Scientist: The target is a YubB ferredoxin-like domain-containing protein from Bacillales.

Target sequence: MGRSFANLHIKSGSFEKTVEALKKLSEERAEVLGYSSTQDEAADVSERSVGEWKSNQPDTEAQKPKVVMHISKSNDNWISVLHDYFVWGTVKKIGKALSQLIEEPVMTAGYINEEIFELSFYENGEIQAEKIFCEPWTRDEYGLKEERLHDDYMREALGMRVEDFDSFIKLTSPEQAADKLSQLTGIPIWSDSEWLPYEEKLRDQFGQYEFRIENA

Starting minibinder: MFRRWSRREQLMFLKRLRRIFSPIFDAIERELRRNGASEETMEILEEVRREVMRRIYRMFREL

The predicted pose of the binder on its target:
């Protein structure tokens, strides 16, 4: 019955700069998105699944994997990204990599089964702050520990009033924390690429962008 | 186990596995309740469900 999601957000007023950074990530760092750019065992599954793909297609982008991302201008300060390789865990690695390609803070959110809501912030390839919302024994069972505690950074990055931040950061319920963050910031925290076929409002909010993998 | 698959293929498989198991556990719960299963039995089911789902989520983390 529990839901899971993962999404990534950039604190930027420049949609074009953010799209360019995502394009660069896809072209130069496709391995963080799970593609094997140098190994034959993962080479061009689309070509083998079609059989005669190479002989029936012009030498076009159809022979190379495409990176599909869904991008939304969430509000004046945040741009949100969905991608099918985002889950609790991988989204952090991707956010860290993206933060090497754009100067603005990158926030990643991972949520599993009403047990864990993990919120992490990156700049210049380095974690700046993290909060894991969970019950104490969930923390023990998964071996969870924030990589870096920095509440002042988080409050300032999120643009929260002190009173709102204090009530938010104390929550232990993952669901309540995700709801509160969504309510206070207007960021589409409750979102995942797997939901797009089923949720028209979410589909309408996010534009679809395709990028090519360089050297693929 | 995932030696021949790319990381993307492993992730997509794990996502599908998660999607398959969740309704199976819901169906087992409904059937046990219909047959008057004890509260202790339902607690065991919930513990098994949590352990299976947690293993899947740990595998997500390890990618």

All structures and binding effects here are computed by a model rather than measured.

The first variant is R8I/R18H/Y57I. On binder helix 1, R8 contacts target L33, G34, Y35, D84 and Y85, while R18 bonds to target S4 and E194. On helix 2, Y57 rests against target S4, W88, I112 and N113. Is this change neutral for binding?

Colleague: No, it's predicted to be highly detrimental, so the starting sequence remains the working design. The model cannot place the variant reliably. Disturbing three well-connected side chains is probably too much, but none can be singled out.

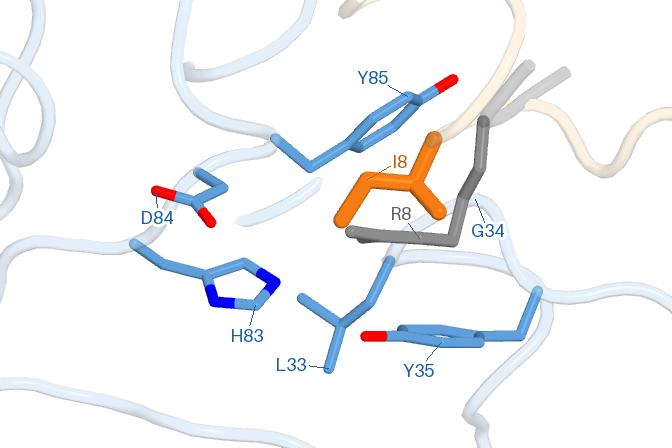
R8I beside target L33, G34, Y35, D84 and Y85, with the old side chain gray, the new one orange and target residues blue. Dashes in these pictures mark polar contacts in a single prediction; some don't hold up in repeat predictions, and the text doesn't count them.

Scientist: In the binder, loop residue S6 grazes target G34 and S36, and L11 on helix 1 sits against target Y85 and V87. Is S6T/L11W predicted to be the better binder?

Colleague: No, far worse. T6 stays peripheral, while W11 meets target D84 and Y85 but leaves V87. Despite some new contacts elsewhere, binder M12, K15 and R18 lose interactions, suggesting that the bulky indole displaces its neighbors.

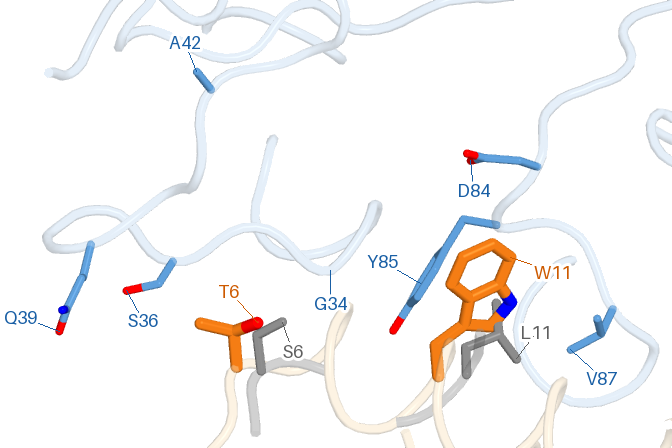
S6T/L11W with target G34, S36, D84, Y85 and V87.

Scientist: Binder R8 forms a salt bridge with target D84, and F60 on helix 2 touches target V87. Is R8F/F60M tolerated without loss of affinity?

Colleague: Yes, and predicted affinity even improves, making this the working design. F8 gives up the salt bridge and a hydrogen bond to target L33, but lies against G34, Y35, D84 and Y85. Binder R7 gains contacts with target G34 and Y85, and M60 still touches V87. A hydrophobic ring plausibly suits this tyrosine-lined patch, though either substitution could be responsible.

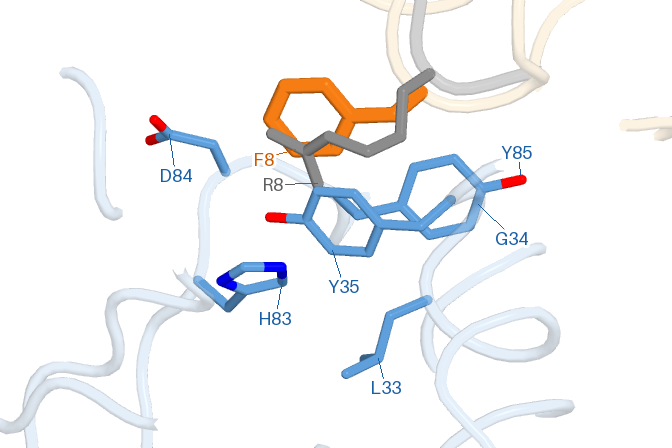
R8F among target G34, Y35, D84 and Y85.

Scientist: Imagine the working design with only K15Q/R54K added. K15 on helix 1 bonds to the backbone of target D84 and touches E194; R54 on helix 2 lies along target E141 and Y142. How would affinity compare?

Colleague: Predicted affinity is roughly unchanged, and the pair isn't kept. Q15 makes only faint contact, while K54 gains a salt bridge to target E141. The loss and gain may cancel, or both may matter little.

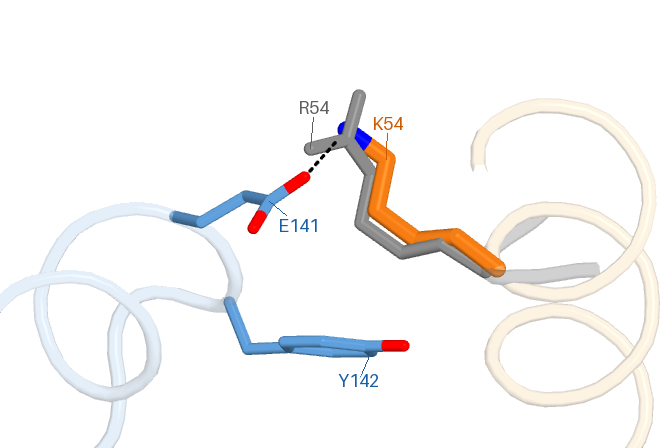
R54K beside target E141 and Y142.

Scientist: Binder R7, on helix 1, shares a backbone hydrogen bond with target G34 and touches Y85. R58, on helix 2, bonds to the backbone of target E141 and leans on Y142. Is R7W/R58K neutral for binding?

Colleague: No, it's predicted to be very damaging. W7 contacts target L33, G34 and T90, and K58 retains only Y142. The binder shifts, and its F8 loses the bond to target G34 and contact with Y35 and D84. Accommodating tryptophan may pull that anchor out of place.

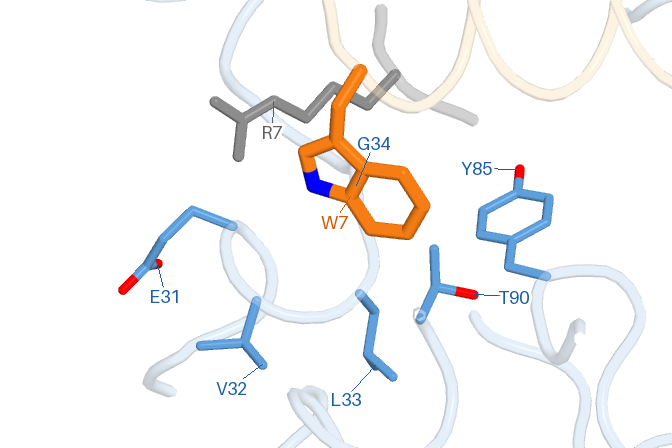
R7W with target L33, G34, Y85 and T90.

Scientist: L11A/M60L changes two binder residues that touch target V87, with L11 also reaching Y85. Is this predicted to bind better?

Colleague: No, worse. L60 still meets target V87, but A11 reaches only Y85. Alanine is probably too short to cover this hydrophobic surface, although L60 may share the blame.

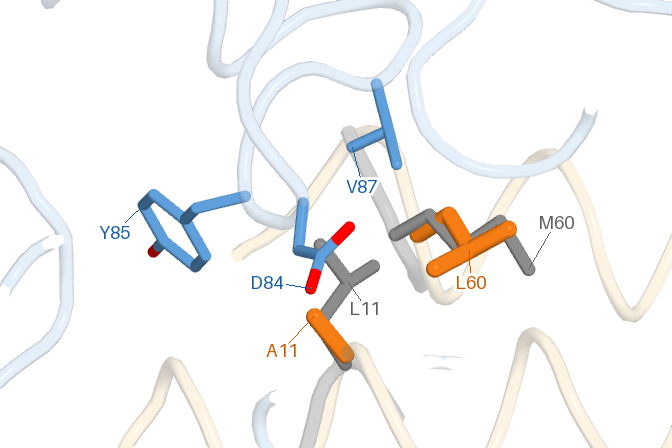
L11A/M60L near target D84, Y85 and V87.

Scientist: On helix 2, Y57 spans target S4, W88, I112 and N113, R58 engages target E141 and Y142, and E62 brushes target K93. Is Y57L/R58K/E62I tolerated without losing affinity?

Colleague: No, predicted affinity falls sharply. L57 keeps only target I112, K58 loses the hydrogen bond to target E141, and I62 has no lasting contact. Leucine likely cannot replace tyrosine's broad ring, though its effect isn't isolated.

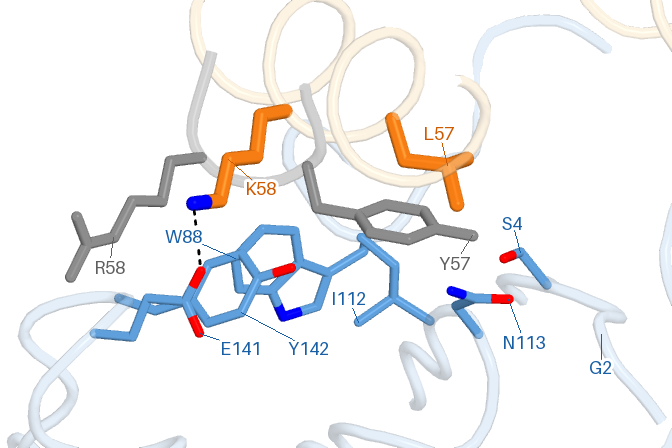
Y57L/R58K with target S4, W88, I112, N113, E141 and Y142.

Scientist: Suppose the only difference is F8W/K15R/R50K. F8 occupies the patch around target Y35 and Y85, K15 bonds to target D84, and R50 on helix 2 just reaches target E115. How would affinity compare?

Colleague: It's predicted to be lower than the working design's. W8 adds target H83, R15 adds bonds to target F86 and E194, and K50 has no steady partner. The contacts don't explain the decline.

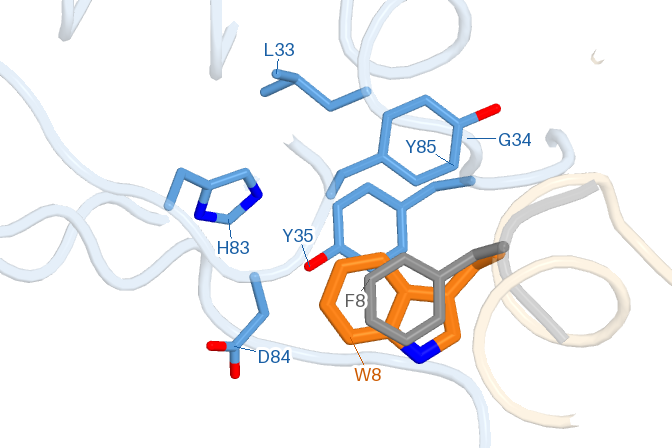
F8W among target G34, Y35, H83, D84 and Y85.

Scientist: Binder R7 lies against target G34 and Y85, while R18 makes a hydrogen bond to target S4 and a salt bridge to E194. Is R7T/R18H a neutral change?

Colleague: No, it's detrimental in the prediction. T7 keeps the backbone bond to target G34 but loses Y85, and H18 disengages. Histidine is shorter and mostly uncharged, so it is probably a poor stand-in for arginine here.

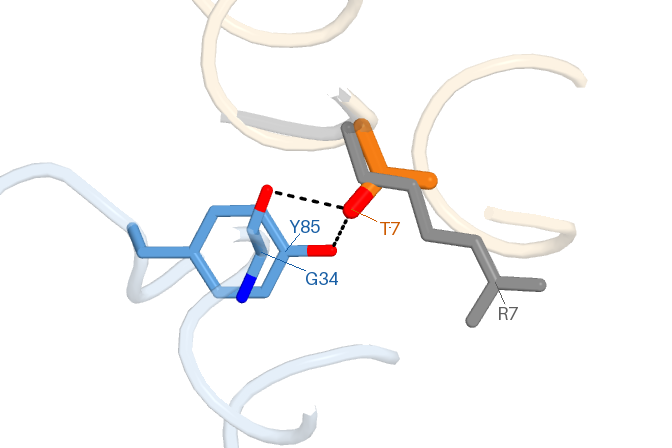
R7T beside target G34 and Y85.

Scientist: R7K/R50E/R54L replaces three binder arginines: R7 at target G34 and Y85, R50 near E115, and R54 against E141 and Y142. Is it the better binder in the prediction?

Colleague: No, it's predicted to be worse. K7 preserves its contacts, but E50 puts a negative charge near target E115, and L54 loses target E141. This acidic region likely prefers positive side chains.

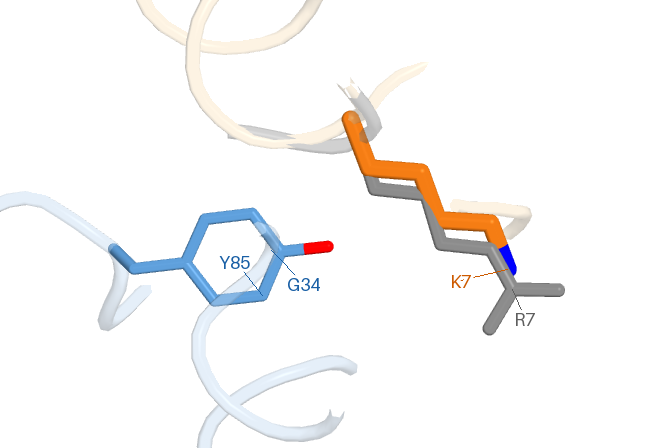
R7K beside target G34 and Y85.

Scientist: Binder R7 and F8 both bond to the backbone of target G34 and touch Y85. Is R7M/F8D tolerated with affinity intact?

Colleague: No, a large loss is predicted, and the binding position is too uncertain to read contacts from. Aspartate would remove the ring and bring negative charge near target D84, a plausible cause.

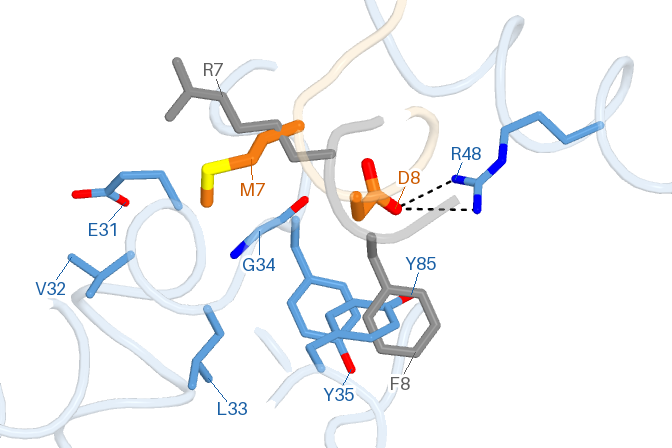
R7M/F8D with target L33, G34, Y35 and Y85.

Scientist: Imagine R7P/F8Y/R61A. R7 and F8 sit at target G34 and Y85. R61, on helix 2, touches target W88 and G89 and pairs with E118, close to the positive K92. How would affinity compare?

Colleague: It's predicted to be comparable, so the working design stands. P7, lacking an amide hydrogen, loses the backbone bond, while Y8 keeps its packing and adds a hydrogen bond to target D84. A61 retains only target W88. The E118 salt bridge seems dispensable here, perhaps because binder K15 and R50 gain salt bridges.

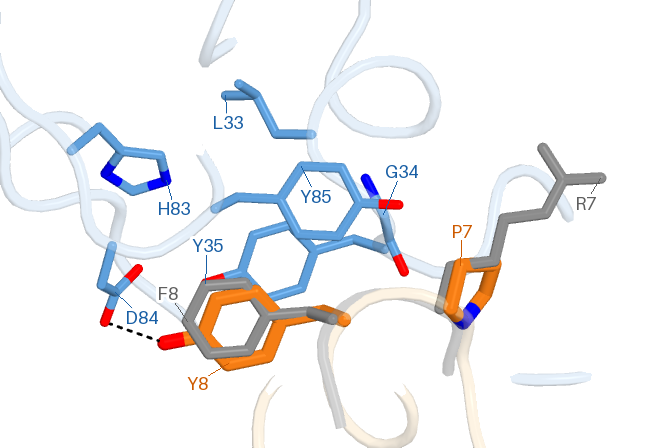
R7P/F8Y among target G34, Y35, D84 and Y85.

Scientist: F8W/R61L alters the binder's ring at target Y35 and Y85 and its arginine at target W88 and E118. Is that neutral for binding?

Colleague: No, it's predicted to be strongly detrimental. W8 adds target H83, and L61 keeps only W88. Binder R7 loses its bond to target G34, and Y57 loses target W88. Both variants containing F8W decline, so tryptophan may be oversized there, though it never appears alone.

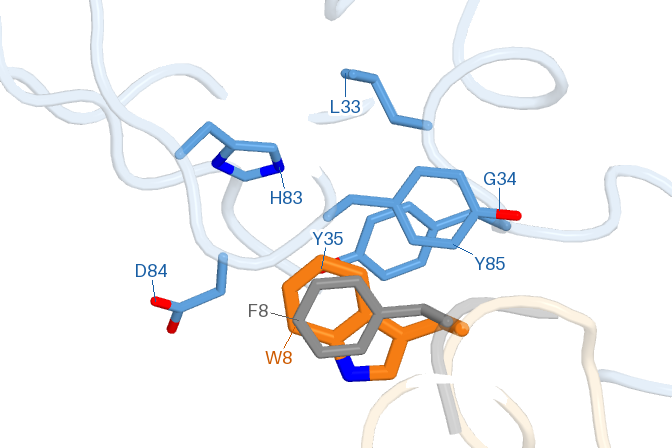
F8W with target G34, Y35, H83, D84 and Y85.

Scientist: Binder F8 touches target G34, Y35, D84 and Y85, and the terminal L63 bonds through its backbone to target K93. Is F8L/L63F predicted to bind better?

Colleague: No, about equally, and it isn't adopted. L8 keeps the same partners, while F63 retains the backbone bond and adds target Y85. Position 8 may need hydrophobic bulk more than aromaticity, unless F63 masks a loss.

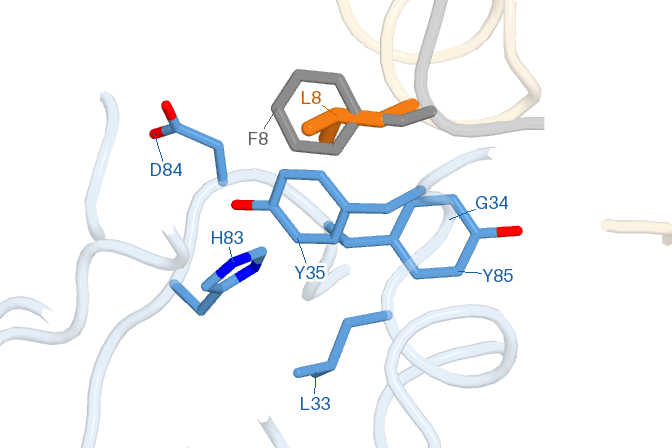
F8L among target G34, Y35, D84 and Y85.

Scientist: Along helix 2, M53 has no stable target contact, while R54 and R58 both engage target E141 and Y142. Is M53L/R54K/R58L tolerated without loss of affinity?

Colleague: Yes, computed affinity even rises, and this becomes the working design. L53 skims target N113, K54 forms a salt bridge with target E141, and L58 rests on target W88 and Y142. Binder R50 also pairs with target E115, although binder E51 comes near the like-charged E141. R54K brings no net gain alongside K15Q, so leucine against the two aromatics is an attractive but unproven explanation.

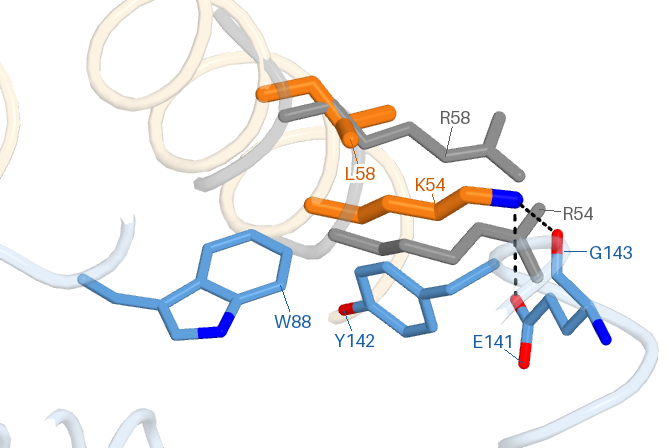
R54K/R58L with target W88, E141 and Y142.

Scientist: Picture that design with only F8L/R18Y added. F8 covers target G34, Y35, D84 and Y85, and R18 bonds to target S4 and E194. How would affinity compare?

Colleague: It's expected to be lower. L8 loses target D84, and Y18 finds no consistent partner. Since F8L is tolerated alongside L63F, losing the arginine is the likelier cause, even though binder K15 picks up a salt bridge to target E194.

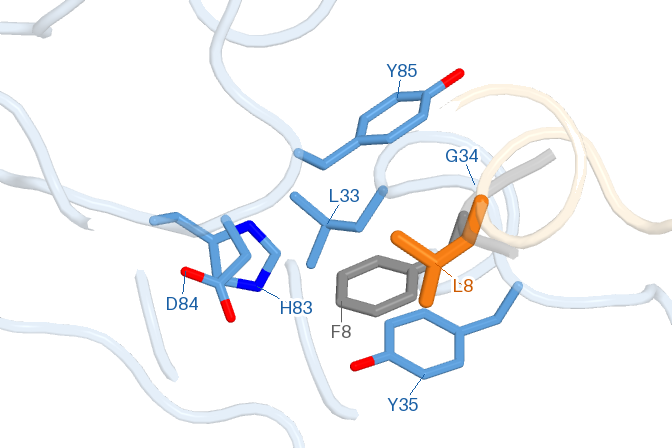
F8L beside target G34, Y35, D84 and Y85.

Scientist: Which design comes out best overall?

Colleague: The predictions favor the one carrying R8F/M53L/R54K/R58L/F60M, whose interface is modelled with confidence: MFRRWSRFEQLMFLKRLRRIFSPIFDAIERELRRNGASEETMEILEEVRREVLKRIYLMMREL

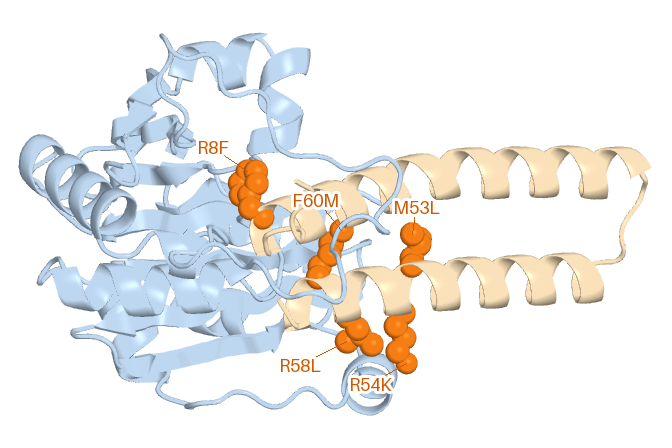
The final complex, with the target pale blue, the binder pale orange and side chains that differ from the start as orange spheres.

Scientist: What does this target want from a binder?

Colleague: Substitutions come in groups, so individual preferences are inferences. On binder helix 1, the predictions favor phenylalanine at position 8 against target Y35 and Y85, with leucine or tyrosine as possible alternatives. They also favor backbone bonds from positions 7 and 8 to target G34, leucine at 11 reaching target V87, and arginine at 18 for target S4 and E194.

On helix 2, they favor tyrosine at 57 and leucine at 58 around target W88, methionine at 60 against target V87, and positive side chains at 50 and 54 facing target E115 and E141.

They argue against tryptophan at binder positions 7, 8 or 11, acidic residues at 8 or 50, smaller side chains at 11 or 57, and replacing R18. Extra contacts alone don't ensure better predicted binding, particularly when neighboring residues lose theirs.